Side-chain edits in a nanobody designed against ribosomal protein L30

The target is 50S ribosomal protein L30 from Gemmatimonadota: MAKKKAPEPQKIAIKQIRSGIGRPTKHRRTLEALGIKRHQQTVIHNDTPAIRGMINQISHLVEVSEVEE

The starting binder is a nanobody (VHH) of 121 residues: QVQLQESGGGLVQPGGSLRLSCAASGGTSDNAIMSWVRQAPGEGREWVSSISVRSGSTFYADSVKGRFTIARDNVKNTLYLLMDSLKSDDTAVYYCAKREIISPYNSTDHWGQGTQVTVSS

Structure prediction before any mutation:
């Protein structure tokens, strides 16, 4: 019976698809904490509960996709 | 090299309070997110709270908002989680984590070994 390998961390790409201008300061601070500095910028993070929780607060401003290896 | 050491866990009654600490050593980047993540027996990991090291902005899961407070002491390089109004479903191992953002395409995760919090009726 074959053993499953331990799961490797999945990476996700987070792209800001809507401008932060005129948005509440909390949303801009979330983008900054994730390392997103500009409209249309993409950053890559390991898919962790912490990152997903933060993304949920700005889900309307970003597009999230899985990064293929 | 970042090392994280959690402390402050223990046994507490429902409605009680605890303060968790996470002493960080190594690493100097302020472009980082520090987080608390918990895992109950037989469950997956659940995000609790995060703080941006650079800005001090705080973030909370809905399940703990209003009851827990995350804070960081820059001088001591220590992360805290102040837990009030504890419930039995807060029982878990609480892990401290630090994500250092190296570039837009590269970040590094560091984890502590965890501290047990038990809320018993």

The site on the target combines helices, including Lys26, Arg29, Thr30, Ala33, Leu34 and much of Pro49 to Gln57, with strands that carry Lys11 and Gln41 to Asn46. Gly35 and Thr48 lie in adjoining loops. Numbering is sequential along each chain and follows no antibody scheme; CDR1, CDR2 and CDR3 are the binder's variable loops. Every statement about binding is a prediction from a modeled interface, with structures and outcomes computed rather than measured.

Each candidate is made from the best design so far and compared with it. At first this is the starting design, which has no reliable placement on the target, so its residues have no assignable contacts.

Candidate 1 changes binder Phe59 to Lys in CDR2 and Ile101 to Val in CDR3. The pair is expected to reduce affinity. An aromatic ring gives way to a positive charge and an aliphatic side chain shortens, but the placement stays uncertain and no contact explains the result.

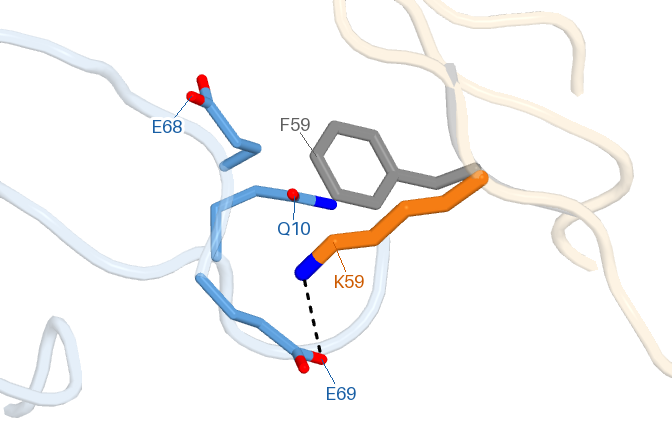
Phe59 to Lys with target Gln10, Glu68 and Glu69, the old binder laid onto the new pose; in close-ups the old side chain is gray, the new one orange and the target's residues blue. These views use one predicted model apiece and draw its polar contacts as dashes; a bond that most other predictions lack is treated as absent in the text.

Candidate 2 combines binder Ser50 to Tyr in CDR2 with Pro104 to Ile in CDR3. Reduced affinity is expected. The edits add bulk and remove proline's restraint on the backbone, though without a dependable pose neither effect can be blamed.

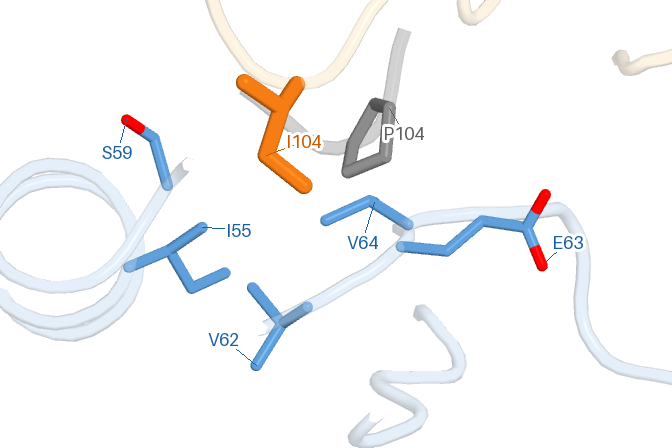
Pro104 to Ile with target Ile55, Ser59, Val62, Glu63 and Val64, the old binder laid onto the new pose.

In candidate 3, both edits fall in the binder's CDR3: Ile101 to Val and Tyr105 to Leu. Together they are expected to reduce affinity. Both side chains become smaller, and where they would meet the target remains unresolved.

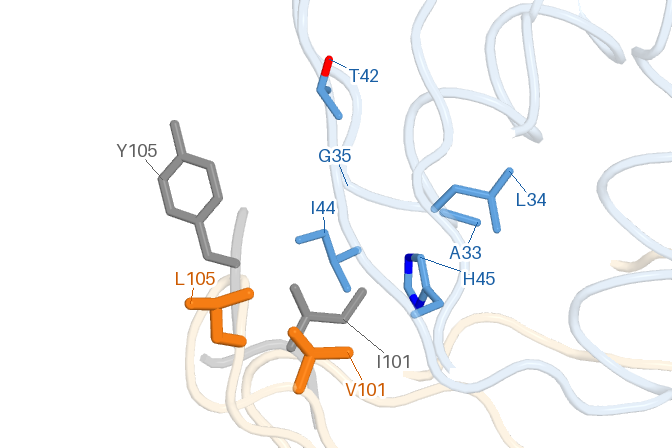
Tyr105 to Leu and Ile101 to Val with target Ala33, Leu34, Gly35, Thr42, Ile44 and His45.

Candidate 4 takes binder Ser50 to Gly and Tyr105 to His. This is also expected to reduce affinity. Glycine allows more backbone motion and histidine offers a smaller, more polar ring, but there are no trustworthy contacts to link either to the outcome.

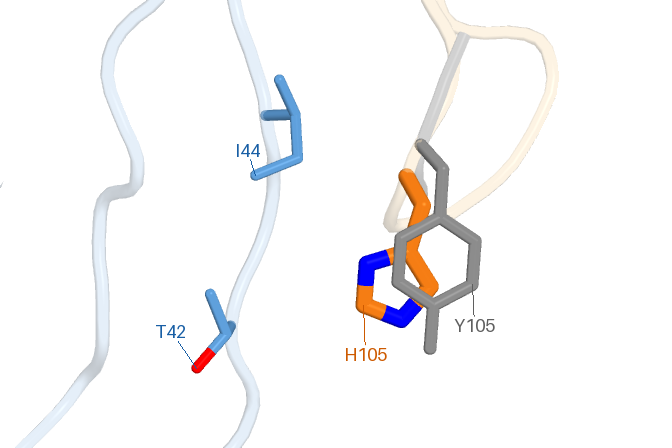
Tyr105 to His with target Thr42 and Ile44.

Candidate 5 pairs binder Ser57 to Gly in CDR2 with Asp109 to Glu in CDR3. Predicted affinity falls. Position 109 keeps its negative charge on a longer side chain, and the binder still lacks a settled position.

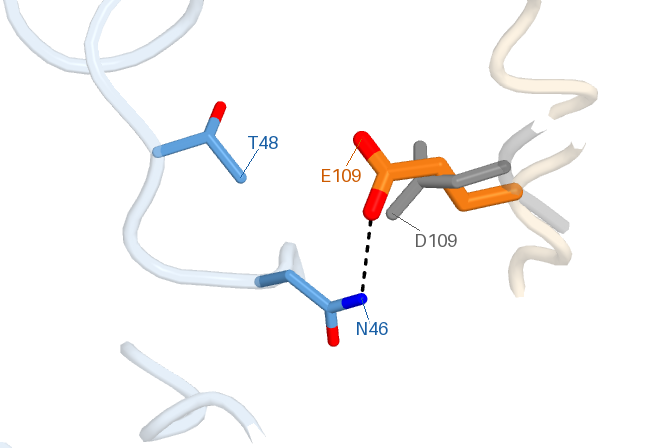
Asp109 to Glu with target Asn46 and Thr48.

Candidate 6 carries a single binder edit, Ser57 to Pro. It is expected to leave affinity about the same. Restricting the backbone here does not resolve the placement, and the edit is not kept.

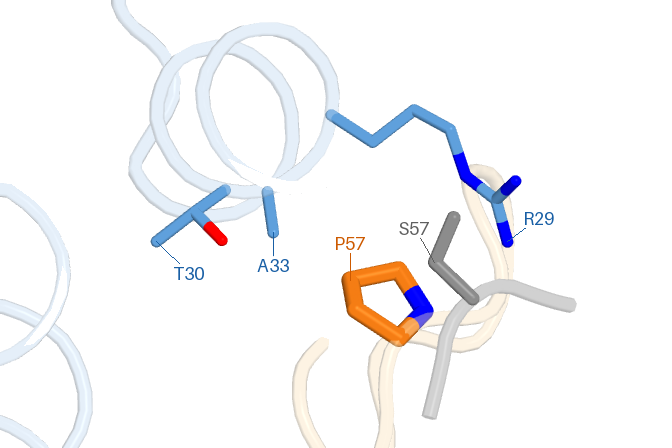
Ser57 to Pro with target Arg29, Thr30 and Ala33.

Candidate 7 changes binder Ser35 to Lys in CDR1 and Phe59 to Leu in CDR2. The combination is expected to reduce affinity. It adds a long, charged side chain and removes a ring, in a complex too uncertain to show which matters.

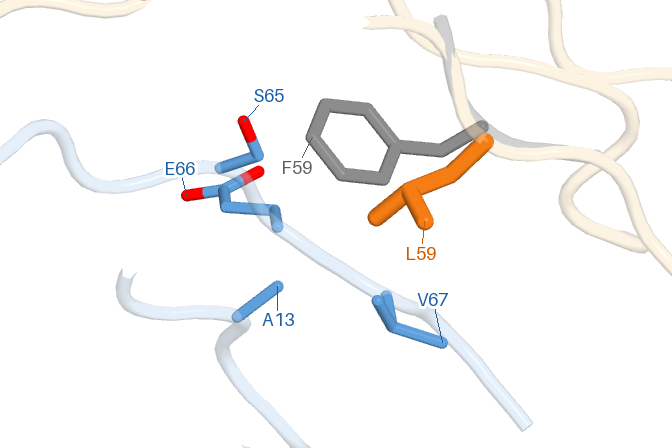
Phe59 to Leu with target Ala13, Ser65, Glu66 and Val67, the old binder laid onto the new pose.

Candidate 8 joins binder Ser57 to Gly with Pro104 to Thr. The expectation is reduced affinity. Both edits could loosen their loops, although this is an inference from general chemistry with no reliable pose behind it.

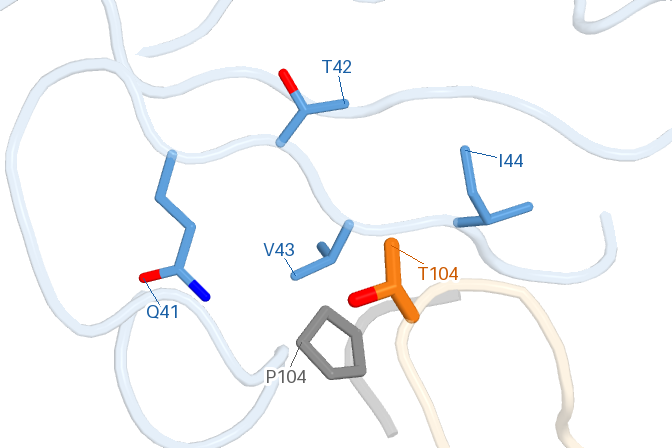
Pro104 to Thr with target Gln41, Thr42, Val43 and Ile44.

Candidate 9 edits the binder's CDR2, with Ser52 to Thr and Phe59 to Met. These are expected to reduce affinity. The docking remains doubtful, leaving the cause open.

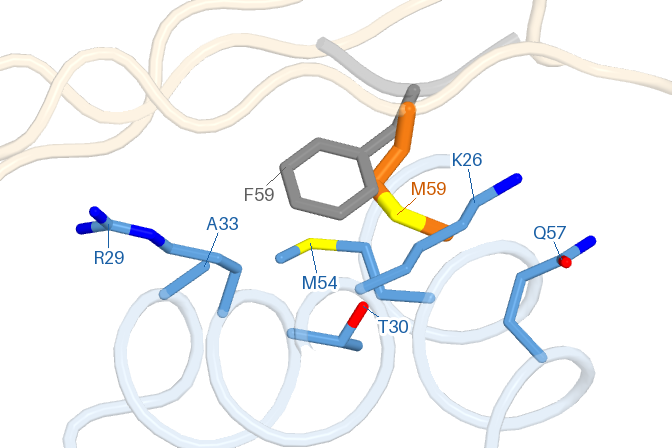
Phe59 to Met with target Lys26, Arg29, Thr30, Ala33, Met54 and Gln57.

Candidate 10 edits the binder's CDR1, with Ile33 to Met and Ser35 to Met. Affinity is expected to drop, and the flexible methionines yield no credible interface to interpret. The starting sequence remains the best design so far.

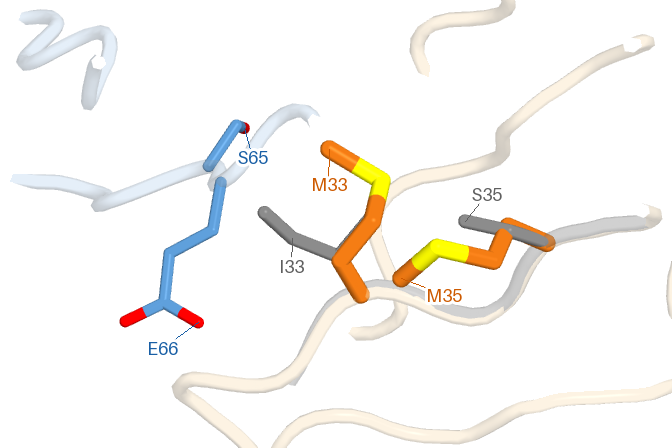
Ile33 to Met and Ser35 to Met with target Ser65 and Glu66, the old binder laid onto the new pose.

Candidate 11 changes binder Ser57 to Ala in CDR2 and Arg99 to Tyr in CDR3, neither old residue having defined contacts. The pair is expected to enhance affinity greatly, and both edits are carried forward. The binder now has an interpretable pose, in which Ala57 rests against target Arg29. Binder Tyr99 packs against target His45, Asn46 and Ile51, and hydrogen-bonds to His45 and the backbone of Asn46. Tyrosine plausibly suits this partly polar patch at the end of the strand better than arginine does, while alanine offers a small nonpolar surface to the helix. The share due to each edit is unknown.

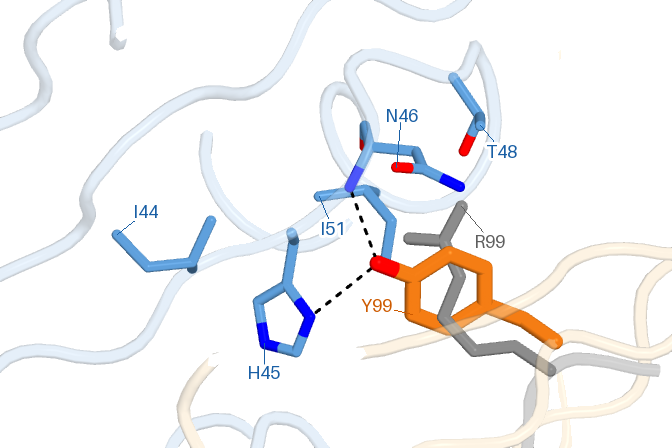
Arg99 to Tyr with target Ile44, His45, Asn46, Thr48 and Ile51.

Candidate 12 takes binder Tyr105 to Met and Asp109 to Gln, both in CDR3. Beforehand, Tyr105 lies against target Ile44, and Asp109 only grazes target Asn46 and Thr48. The edits are expected to enhance affinity, making this the best design so far. Met105 keeps the contact with Ile44, and Gln109 now packs against Thr48. Elsewhere, binder Lys65 is no longer close to the similarly charged target Lys26. A flexible nonpolar side chain beside isoleucine, the longer reach of a neutral amide and relief of repulsion could each contribute, but their effects are not separated.

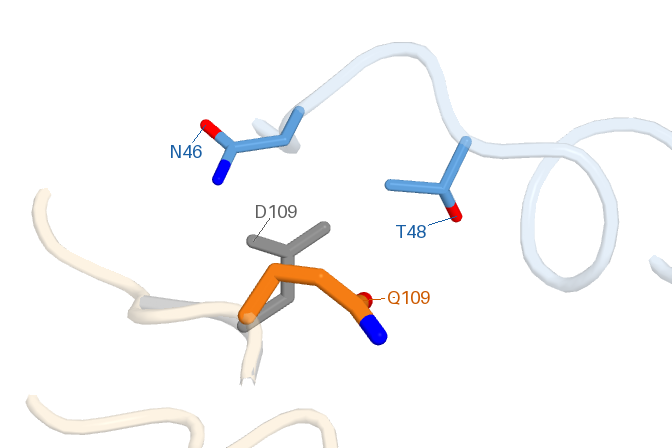
Asp109 to Gln with target Asn46 and Thr48.

Candidate 13 changes binder Pro104 to Ile and Gln109 to Thr. Pro104 shares a backbone-to-backbone hydrogen bond with target Ile44, and Gln109 sits against target Thr48. This pair is expected to reduce affinity sharply and is not kept. The binder can no longer be placed reliably. Isoleucine has the same backbone carbonyl as proline, so proline's value may lie in shaping CDR3 to meet the target strand. The shorter threonine may also fail to reach Thr48, and either edit could be responsible.

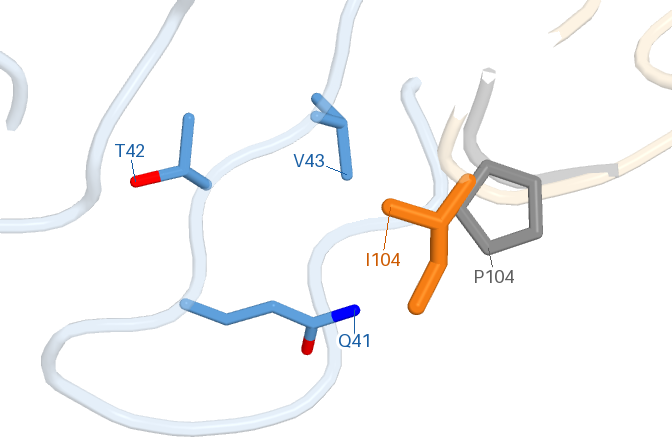
Pro104 to Ile with target Gln41, Thr42 and Val43.

Candidate 14 makes one binder edit, Tyr99 to Glu. The tyrosine contacts target His45, Asn46 and Ile51, with hydrogen bonds to His45 and the Asn46 backbone. The edit is expected to enhance affinity and joins the best design so far. Glu99 preserves those interactions and adds a hydrogen bond to the Asn46 side chain. Other residues adjust as well: binder Ile33 gains packing against target Leu34, while binder Ser107 forms hydrogen bonds to the backbone of target Ile44 and, through its own backbone, to target Lys11. As the only edit, glutamate accounts for the predicted gain. Its carboxylate probably matches the histidine and asparagine donors better, while its methylene groups supply enough packing without a ring.

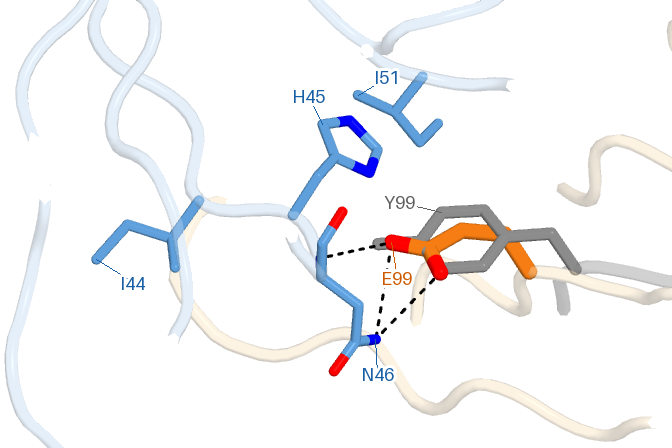
Tyr99 to Glu with target Ile44, His45, Asn46 and Ile51.

Candidate 15 combines binder Ser52 to Val in CDR2 with Thr108 to Gln in CDR3. The old residues make only glancing contact, with target Ala33 and Asn46 respectively. A large reduction in affinity is expected, and neither edit is retained. Val52 does pack against Ala33, while Gln108 still only brushes Asn46. However, binder Ile33, Trp47 and Ala57 lose their respective contacts with target Leu34, Gln57 and Arg29. The branched valine may hold the binder away from the helices, gaining local contact at the expense of the wider fit, though an effect of Gln108 cannot be excluded.

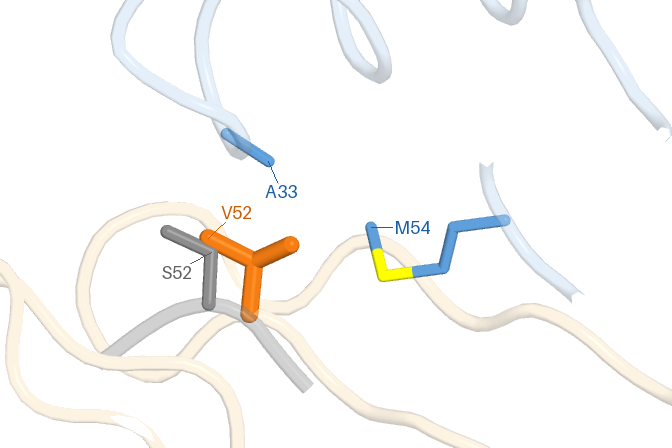
Ser52 to Val with target Ala33 and Met54.

Candidate 16 changes binder Glu99 to Thr and Met105 to Tyr. Glu99 hydrogen-bonds to target His45 and Asn46 and packs against them and Ile51; Met105 lies on target Ile44. The pair is expected to reduce affinity and is set aside. Tyr105 still meets Ile44, but Thr99 scarcely reaches His45 and Ile51 and makes none of glutamate's hydrogen bonds. Binder Ser107 gains a hydrogen bond to target His45 while losing those to Lys11, Ile44 and Asn46. Threonine is probably too short to sustain this polar network, although the restored tyrosine may contribute.

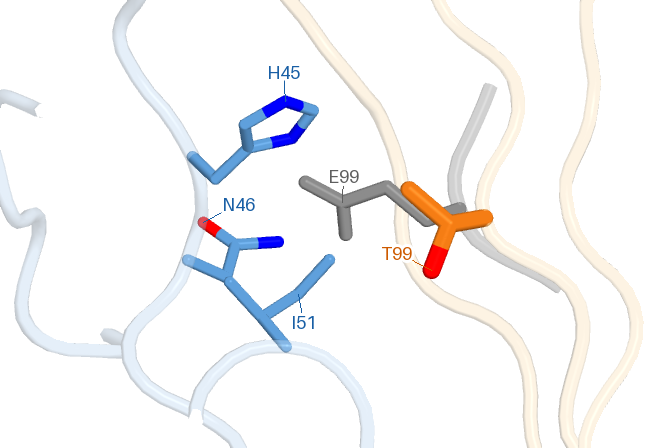
Glu99 to Thr with target His45, Asn46 and Ile51.

The best design overall is candidate 14, which differs from the start by Ser57 to Ala, Arg99 to Glu, Tyr105 to Met and Asp109 to Gln. Together these edits are expected to enhance affinity greatly, and the interface is predicted with moderate confidence.

Its sequence is: QVQLQESGGGLVQPGGSLRLSCAASGGTSDNAIMSWVRQAPGEGREWVSSISVRSGATFYADSVKGRFTIARDNVKNTLYLLMDSLKSDDTAVYYCAKEEIISPMNSTQHWGQGTQVTVSS

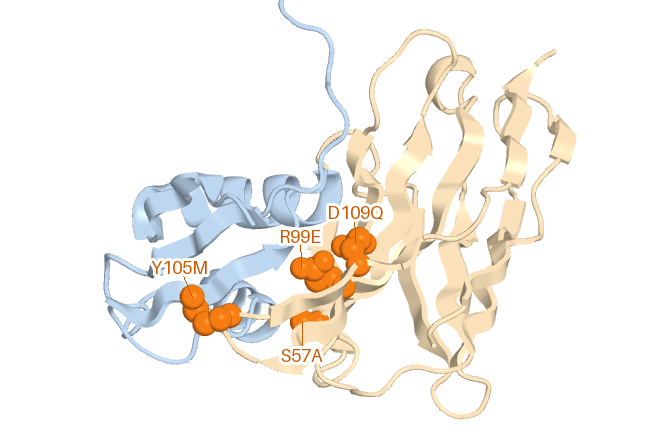
The whole final complex, with the target pale blue, the binder pale orange and the side chains that differ from the start as orange spheres.

The predictions favor a binder that meets the target's strand with hydrogen bonds and covers its helices with largely nonpolar side chains. The clearest preference is at binder position 99, for a side chain long enough to hydrogen-bond with target His45 and Asn46: tyrosine serves, and glutamate is predicted to serve better. Binder Pro104 and Ser107 bond to the backbone of target Ile44, and binder Ile101 lies against His45. Nonpolar Met105 on target Ile44 and neutral Gln109 on target Asn46 and Thr48 are favored as a pair.

On the helical side, the favored design places a small Ala57 against target Arg29, an aromatic Phe59 across target Arg29, Thr30, Ala33 and Met54, and an aliphatic Ile33 against target Ala33, Leu34 and Met54. The binder's framework also takes part. Its Trp47 spans the helix from target Pro49 to Gln57, its Val37 and Arg45 meet Pro49, its Trp111 covers Thr48, and its Tyr60 backbone bonds to Gln57. Binder Lys65 is again near target Lys26 in the final model, a possible repulsion that no edit tests directly.

The predictions disfavor designs that shorten binder position 99 to threonine, replace Pro104 or Phe59, or put a branched side chain at position 52. All of these cautions come from paired edits, and the one for Phe59 comes only from designs of uncertain placement. More broadly, they favor edits that add an interaction while leaving the surrounding contacts intact.